# Reading a nanobody interface on DsrE

The nanobody studied here covers a surface of helices, strands and loops on the sulfur reduction protein DsrE from Pseudomonadota. Much of that surface is hydrophobic, with some acidic side chains and a stretch of exposed backbone near the end of the chain.

Target sequence: MRLCLLINPTDHWQHAVKYAHQLAMATEDKHQLIGVFFYGTAANIITDSQEQSKWQSLAKTPLYICRTMMDDFKLSDESLEQAFTVIGMAPWIGLMEQADRIVEII

Starting nanobody: QVQLQESGGGLVQAGGSLRLSCATSTHTAEVHFMAWFRQAPGKEREFVAVLAHRDIPIDYANSVKNRFTISRDNAKNTVYLQMNSLKPEDTAVYYCAAFVYIEGSNIGPITVNWGQGTQVTVSS

Structure prediction before any mutation:
């Protein structure tokens, strides 16, 4: 089953991102995670090297940070770990269209 | 659950313009992403444009940038695709899609709802 995770926090972005990481670790061997998208305020993971390091353990899972949120929040990718890729909405919407299931973490 | 109805397709000469409409059965402000996809004969369906809730950006496929504009009218629960400078390669069935979050605690599914499509044919 091809699964997409959309992280779109409504409150504290760290809570949503930490919960999503636990879910991704629990599902990585059971399902094909075709992408995890750090959307909305979750894009702030770009500023948190400790949280980024936790996500690097998901070696086979594509990790995407929303370019538009990065630009809107004036975030720099200078400290971004190589496990993460900055992408726009176009490729992400394409991935969601291809997925068997799409799960949002808020 | 969300019903979508496209309109505005038709036959147009290259260089011409068309405006597609997508009427929704729910408020467009309550839909996470409204997108247009298209499918030409013998090809896979491809992304065209996305517009979403006001905190979410607009984006386009590279092949349509600067020619197509996605917009919405929340009062009419309608999303539009303005297509200018049309080319024969834009010939396709155009589909409207709504990506809707179904509430859970901190986690819930997103469902994709599709319209029936509207044919756009661009003659050379």
């Amino acid at each position: 089953m091809r699964l997409c995770l959309l992280i779109n926090p409504t409150d504290h972005w760290q809570h949503a991102v930490k919960y999503a990481h636990q879910l991704a670790m629990a599902t990585e061997d059971k399902h094909q995670l075709i992408g995890v998208f750090f959307y909305g305020t979750a894009a702030n993971i770009i500023t948190d090297s400790q949280e980024q390091s936790k996500w690097q353990s998901l070696a086979k899972t594509p990790l995407y940070i929303c370019r538009t949120m990065m630009d809107d929040f004036k975030l720099s990718d200078e400290s971004l770990e190589q496990a993460f890729t900055v992408i726009g909405m176009a490729p992400w919407i394409g991935l969601m269209e291809q997925a068997d299931r799409i799960v949002e973490i808020i | 659950q969300v019903q979508l109805q496209e309109s505005g397709g038709g036959l147009v000469q290259a260089g011409g313009s068309l405006r597609l409409s997508c009427a929704t059965s729910t408020h467009t402000a309550e839909v996470h992403f409204m997108a247009w996809f298209r499918q030409a004969p013998g090809k896979e369906r491809e992304f065209v444009a996305v517009l979403a809730h006001r905190d979410i950006p607009i984006d386009y496929a590279n092949s349509v940038k600067n020619r197509f504009t996605i917009s919405r009218d929340n009062a009419k629960n309608t999303v539009y695709l303005q297509m200018n400078s049309l080319k024969p390669e834009d010939t396709a069935v155009y589909y409207c899609a709504a990506f809707v979050y179904i509430e859970g605690s901190n986690i819930g599914p997103i469902t994709v709802n599709w319209g029936q499509g509207t044919q756009v044919t661009v003659s050379s």

Numbering is sequential along each chain rather than by an antibody scheme. All structures and outcomes come from comparing computer predictions, and none is measured. Each step makes substitutions in the binder and compares the variant with the parent, the best design up to that point.

## 1. I110F

For predicted binding, is I110F an upgrade or a downgrade?

Result: A large downgrade. In the parent, I110 of CDR3 rests against target I102 and E104 and forms a backbone hydrogen bond with I102. The variant cannot be placed reliably on the target, so its contacts are unknown. A phenyl ring may be too bulky here.

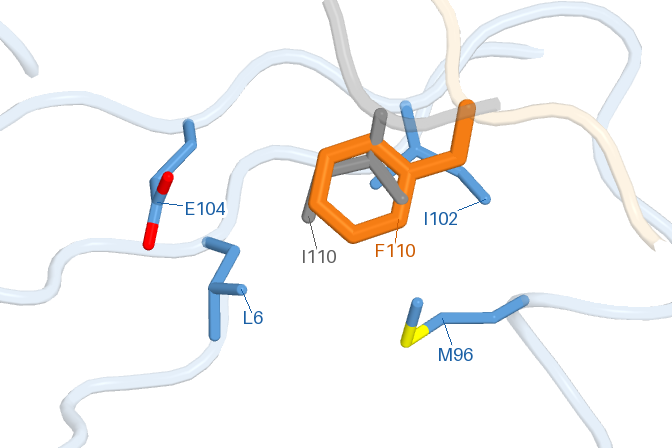
I110F beside target L6, M96, I102 and E104, with the old side chain gray, the new one orange and target residues blue. These views use one predicted model apiece and draw its polar contacts as dashes; only those that persist from model to model count as bonds in the text.

## 2. D59S

If the binder carried D59S, would its predicted binding get stronger?

Result: No, it would weaken greatly. D59 in CDR2 lies against target M89 and A90 and hydrogen-bonds to their backbone. With serine, no dependable complex emerges. Aspartate's reach and charge plausibly suit these backbone groups at the start of a helix.

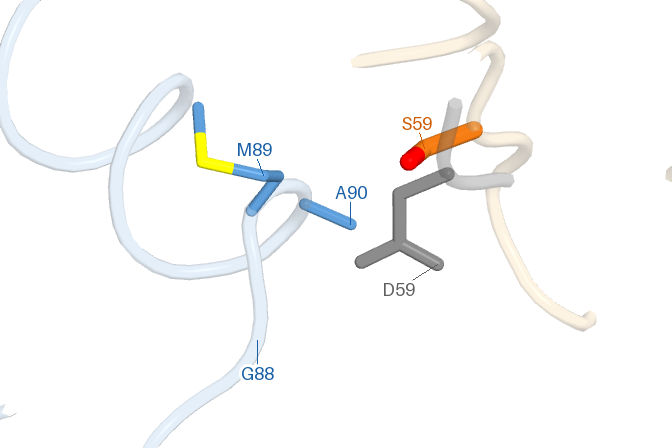
D59S with target G88, M89 and A90.

## 3. P57R

Would you say the P57R variant is expected to bind more tightly or more loosely than the parent?

Result: More tightly. P57 in CDR2 touches target Y39, T68, M69 and M89. Arginine keeps the last three and adds a salt bridge to target D72, while binder D55 gains a hydrogen bond to target Y39. The long side chain probably helps by covering nonpolar surface and reaching a charge beyond it. P57R is carried forward.

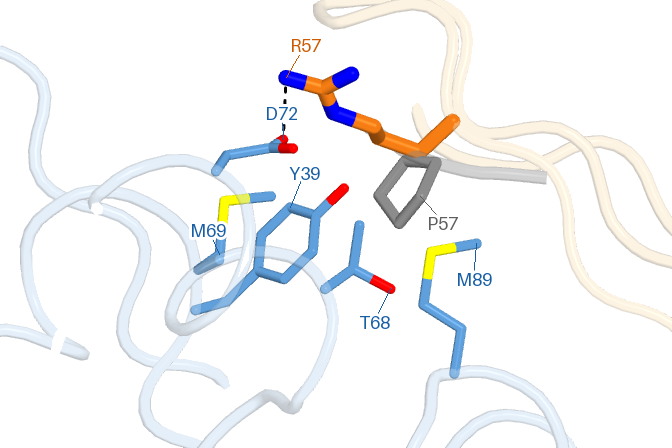
P57R with target Y39, T68, M69, D72 and M89.

## 4. V112I

Is the V112I variant predicted to bind more strongly?

Result: Yes, it appears to. V112 in CDR3 only grazes target I102, whereas isoleucine, one carbon larger, settles against it. Filling that gap seems to outweigh two losses: the new D55 hydrogen bond and the contact of binder F99 with target I102. V112I joins the parent.

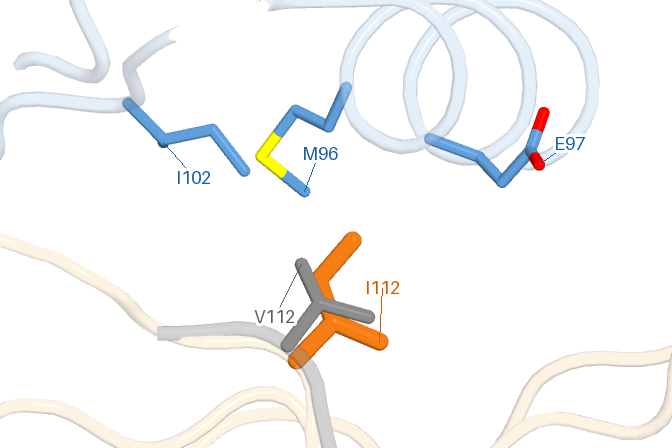
V112I with target M96, E97 and I102.

## 5. G108L

Is predicted binding with G108L better, worse or a tie?

Result: Worse. G108 in CDR3 makes a backbone hydrogen bond with target E104. Leucine preserves it and adds contacts with target E104 and I106, and binder F99 regains target I102. However, binder F33 loses target Y39 and binder D59 loses its packing with target M89. A side chain here may shift the whole binder.

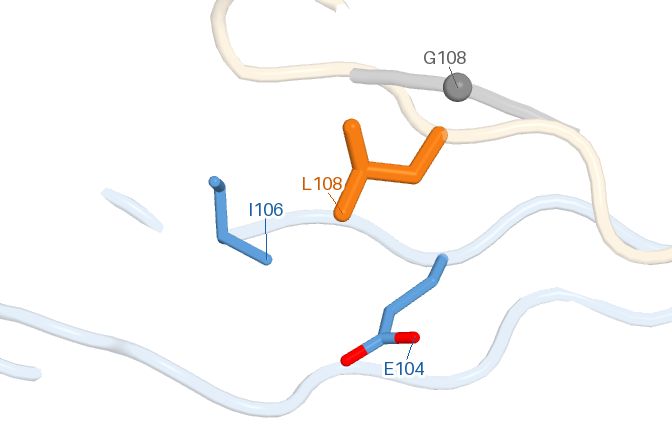
G108L with target E104 and I106.

## 6. Y101D

Tighter or looser predicted binding after Y101D?

Result: Looser. Y101 in CDR3 leans on target E104. Aspartate replaces that contact with a negative charge close to the glutamate, and repulsion is the likely cost.

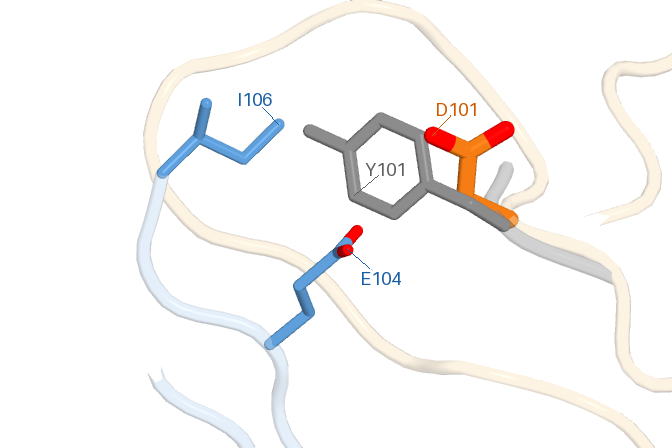
Y101D with target E104 and I106.

## 7. N106R and I112F

Are N106R and I112F together a predicted upgrade or downgrade?

Result: A large downgrade. Both sit in CDR3. R106 retains the backbone hydrogen bond that asparagine makes with target I106, while F112 leaves target I102 for M96 and E97. Binder I110 loses its hold on target E104, although binder Y101 gains a hydrogen bond to it. The ring may fit poorly, but neither substitution is tested alone.

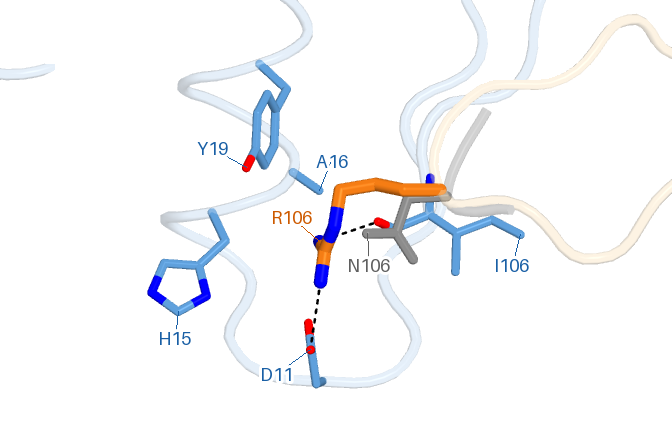
N106R with target D11, H15, A16, Y19 and I106.

## 8. S105T and G108V

If the binder carried S105T and G108V, would its modelled binding get stronger?

Result: No, it would be much weaker. In CDR3, residue 105 brushes target I106 before and after, and V108 keeps the backbone bond to target E104. These contacts do not explain the drop. Together with step 5, it suggests that glycine's small size or flexibility matters, though S105T may contribute.

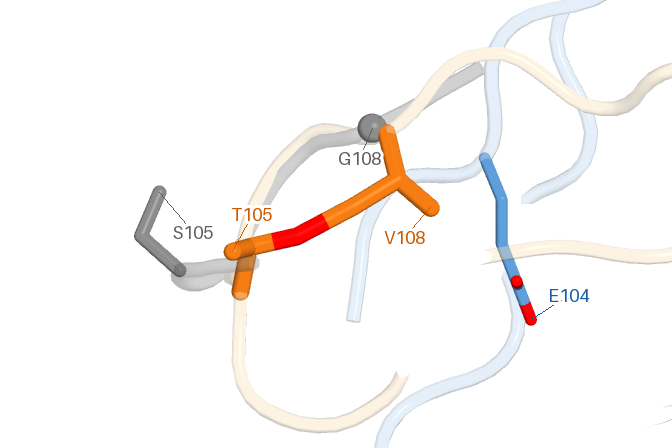
G108V and S105T with target E104.

## 9. F33I and R57L

With F33I and R57L, should we expect tighter or looser binding than the parent's?

Result: Far looser. F33 in CDR1 spans target Y39, I93 and M96, but isoleucine reaches only I93. L57 touches target Y39, T68, M69 and M89 but cannot form arginine's salt bridge with D72. Either the reduced hydrophobic cover or the lost charge pair could be responsible.

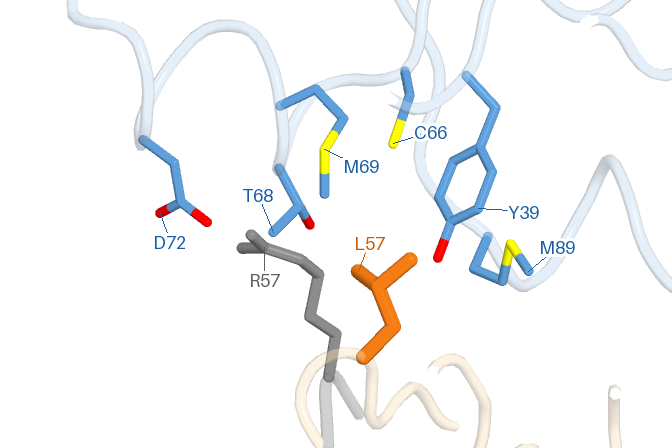
R57L with target Y39, C66, T68, M69, D72 and M89.

## 10. F99L

Is the F99L variant predicted to bind more strongly?

Result: No, it appears to bind much more weakly. F99 in CDR3 covers target I93 and M96, and leucine keeps only M96. Binder F33, R57 and D59 also lose contact with target M96, T68 and A90, respectively, despite a new hydrogen bond from binder Y101 to target E104. The ring seems to help seat the wider interface.

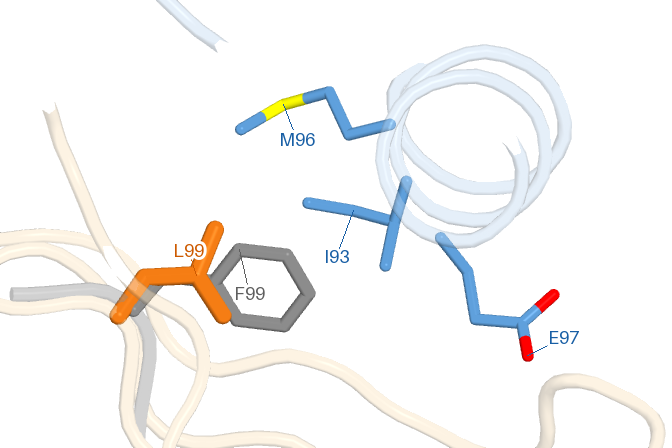
F99L with target I93, M96 and E97.

## 11. D59N and I110W

How would you tag predicted binding with D59N and I110W: better, worse or tie?

Result: Worse, by a wide margin. No trustworthy arrangement is found, so neither the hold of D59 on target M89 and A90 nor that of I110 on target I102 and E104 can be traced. Removing the charge and adding bulk are both plausible causes, echoing steps 2 and 1.

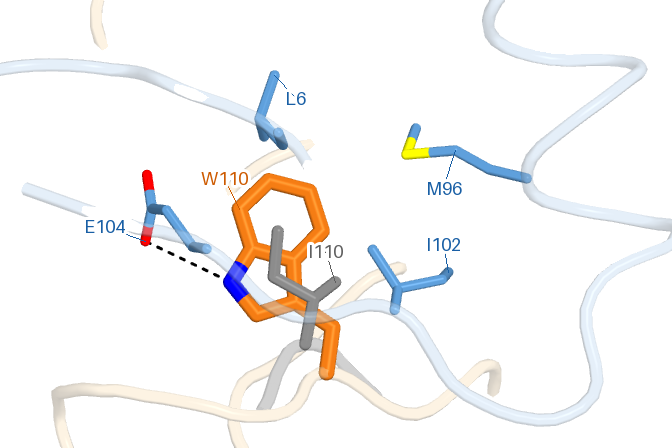
I110W with target L6, M96, I102 and E104.

## 12. I110F

Tighter or looser predicted binding after I110F, now that the parent has R57 and I112?

Result: Much looser. This time the contacts can be read: F110 keeps isoleucine's backbone bond and its contacts with target I102 and E104, and also reaches target L6 and M96. The added contacts do not account for the loss. The ring may crowd a site that isoleucine already fills.

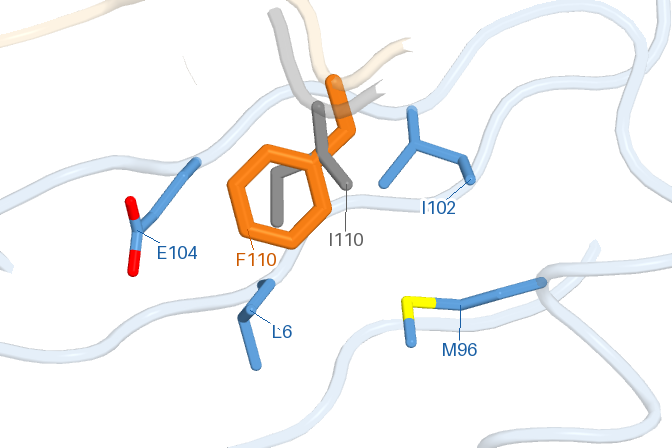
I110F with target L6, M96, I102 and E104.

## 13. N106H

In the prediction, is N106H an upgrade or a downgrade?

Result: Neither; a sideways move. Histidine makes the same backbone hydrogen bond with target I106 as asparagine, a bond that needs no particular side chain. The parent keeps N106.

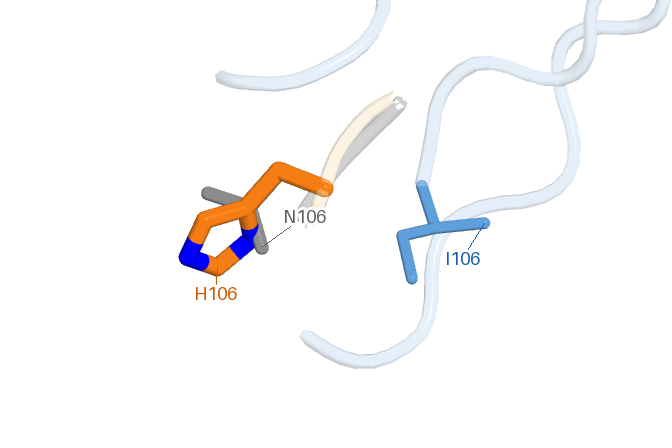
N106H with target I106.

## 14. A29S

If the binder carried A29S, would its computed binding get stronger?

Result: No, it would stay about the same. Neither alanine nor serine at this CDR1 position touches the target consistently, so the added hydroxyl presumably has no partner there. A29 stays.

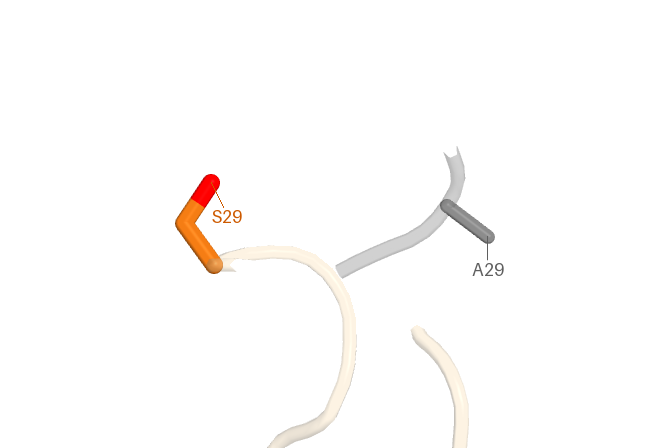
A29S, with the old binder laid onto the new pose and no target residue near enough to draw.

## 15. F33N and I107S

Can you tell whether F33N with I107S is predicted to bind more tightly or more loosely?

Result: Far more loosely. N33 loses target Y39 and only skims I93 and M96. In CDR3, I107 lies against target Y19, V103 and I105, whereas serine touches only target I106. Binder N106 also loses its backbone bond, and new hydrogen bonds from binder D55 and Y101 do not compensate. Both substitutions put small polar groups on hydrophobic surface, and their effects cannot be separated.

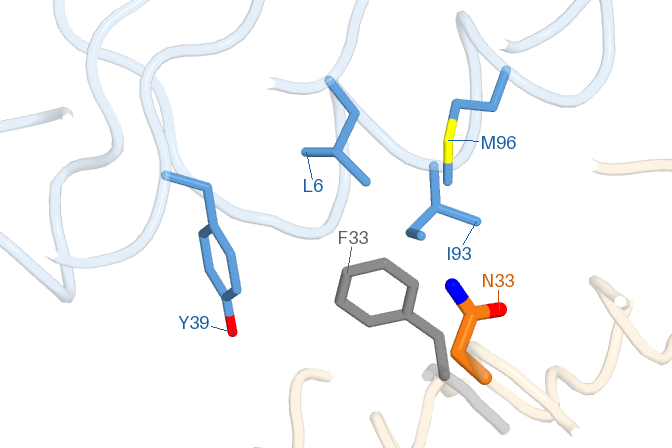
F33N with target L6, Y39, I93 and M96.

## 16. F33W and Y101R

Is the variant with F33W and Y101R predicted to bind more strongly?

Result: Yes, it appears stronger. W33 keeps phenylalanine's contacts with target Y39, I93 and M96 and extends to L6 and W92. R101 still leans on target E104 and adds a salt bridge to it, while binder R57 loses touch with target M69. Broader hydrophobic cover and a complementary charge could each help, so the credit goes to the pair. Both enter the parent.

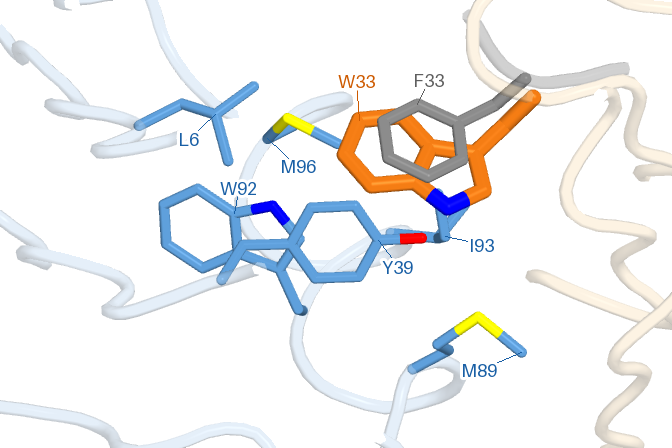
F33W with target L6, Y39, M89, W92, I93 and M96.

## 17. I112E

Better, worse or tie for predicted binding with I112E?

Result: Far worse. Isoleucine sits against target I102, but glutamate finds no lasting partner. Despite a few gains elsewhere, binder F99 loses target I93 and binder R101 loses its packing against target E104. An acid probably suits neither the nonpolar target I102 nor the nearby target E97.

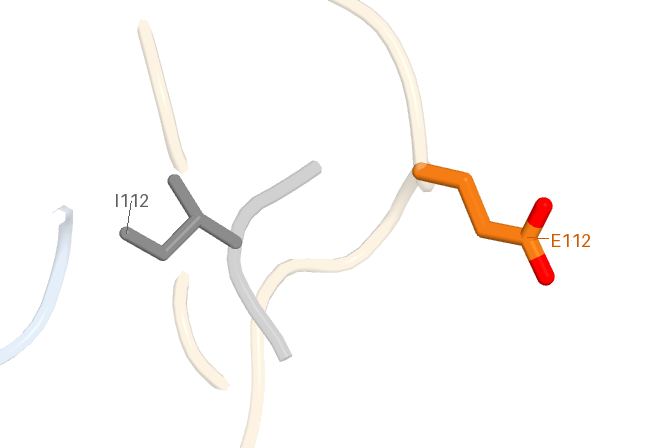
I112E, with the old binder laid onto the new pose and no target residue within drawing range.

## 18. N106F

Is binding expected to be tighter or looser after N106F?

Result: Neither, really. Phenylalanine keeps the backbone bond to target I106 and adds contacts with target A16, Y19, I105 and I106. Why these bring no clear gain is not evident, and the substitution is not kept.

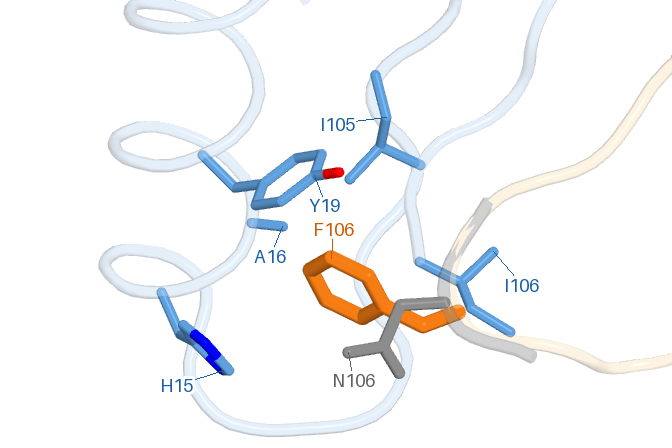
N106F with target H15, A16, Y19, I105 and I106.

## 19. N106L

For modelled binding, is N106L an upgrade or a downgrade?

Result: Neither; it is about level with the parent. Leucine, like asparagine, contributes only the backbone bond to target I106. With steps 13 and 18, this suggests that the main chain does the work here. N106 remains.

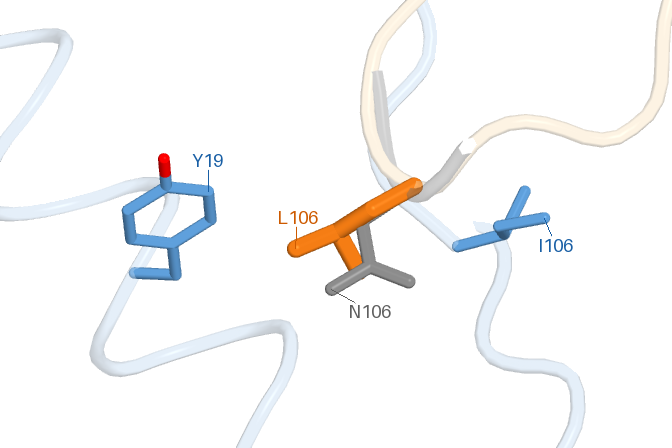
N106L with target Y19 and I106.

## The final design

The best design overall comes from step 16 and carries F33W, P57R, Y101R and V112I. It is predicted to bind far better than the start, and its interface is modelled with confidence.

Final sequence: QVQLQESGGGLVQAGGSLRLSCATSTHTAEVHWMAWFRQAPGKEREFVAVLAHRDIRIDYANSVKNRFTISRDNAKNTVYLQMNSLKPEDTAVYYCAAFVRIEGSNIGPITINWGQGTQVTVSS

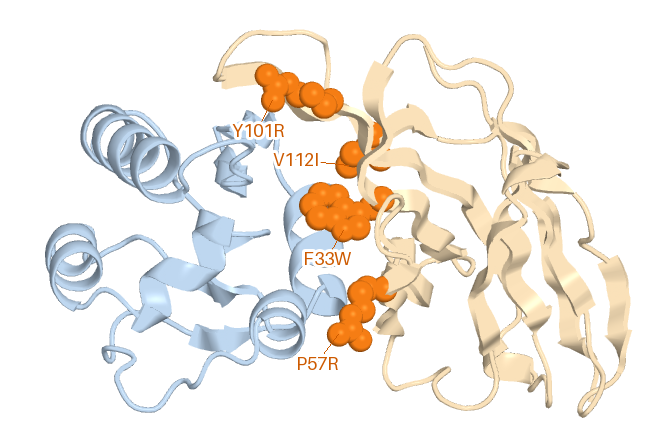
The final complex, with the target pale blue, the binder pale orange and the side chains that differ from the start as orange spheres.

## What this target wants

The predictions favor aromatic cover over the hydrophobic patch around target I93 and M96, supplied by binder W33 and F99. They also favor positive charges facing the target's acids: binder R57 with D72, and binder R101 with E104, although R101 is tested only alongside W33. Aspartate is preferred at binder 59, against the backbone of target A90.

Along the target's last strand, the predictions favor backbone pairing through binder 106, 108 and 110, with glycine at 108 and isoleucine at 110 and 112. Binder I107 supplies a nonpolar contact with target Y19, while 106 tolerates several side chains. Framework residues F37, R45, F47 and W114 also meet the target around I93 and E97, but are never varied.

The predictions disfavor rings at binder 110, acids at 101 or 112, added bulk at 108 and leucine in place of F99. Smaller residues at 33 and 107, and a ring at 112, also look unfavorable, though only in paired substitutions. Extra contacts alone do not guarantee better predicted binding.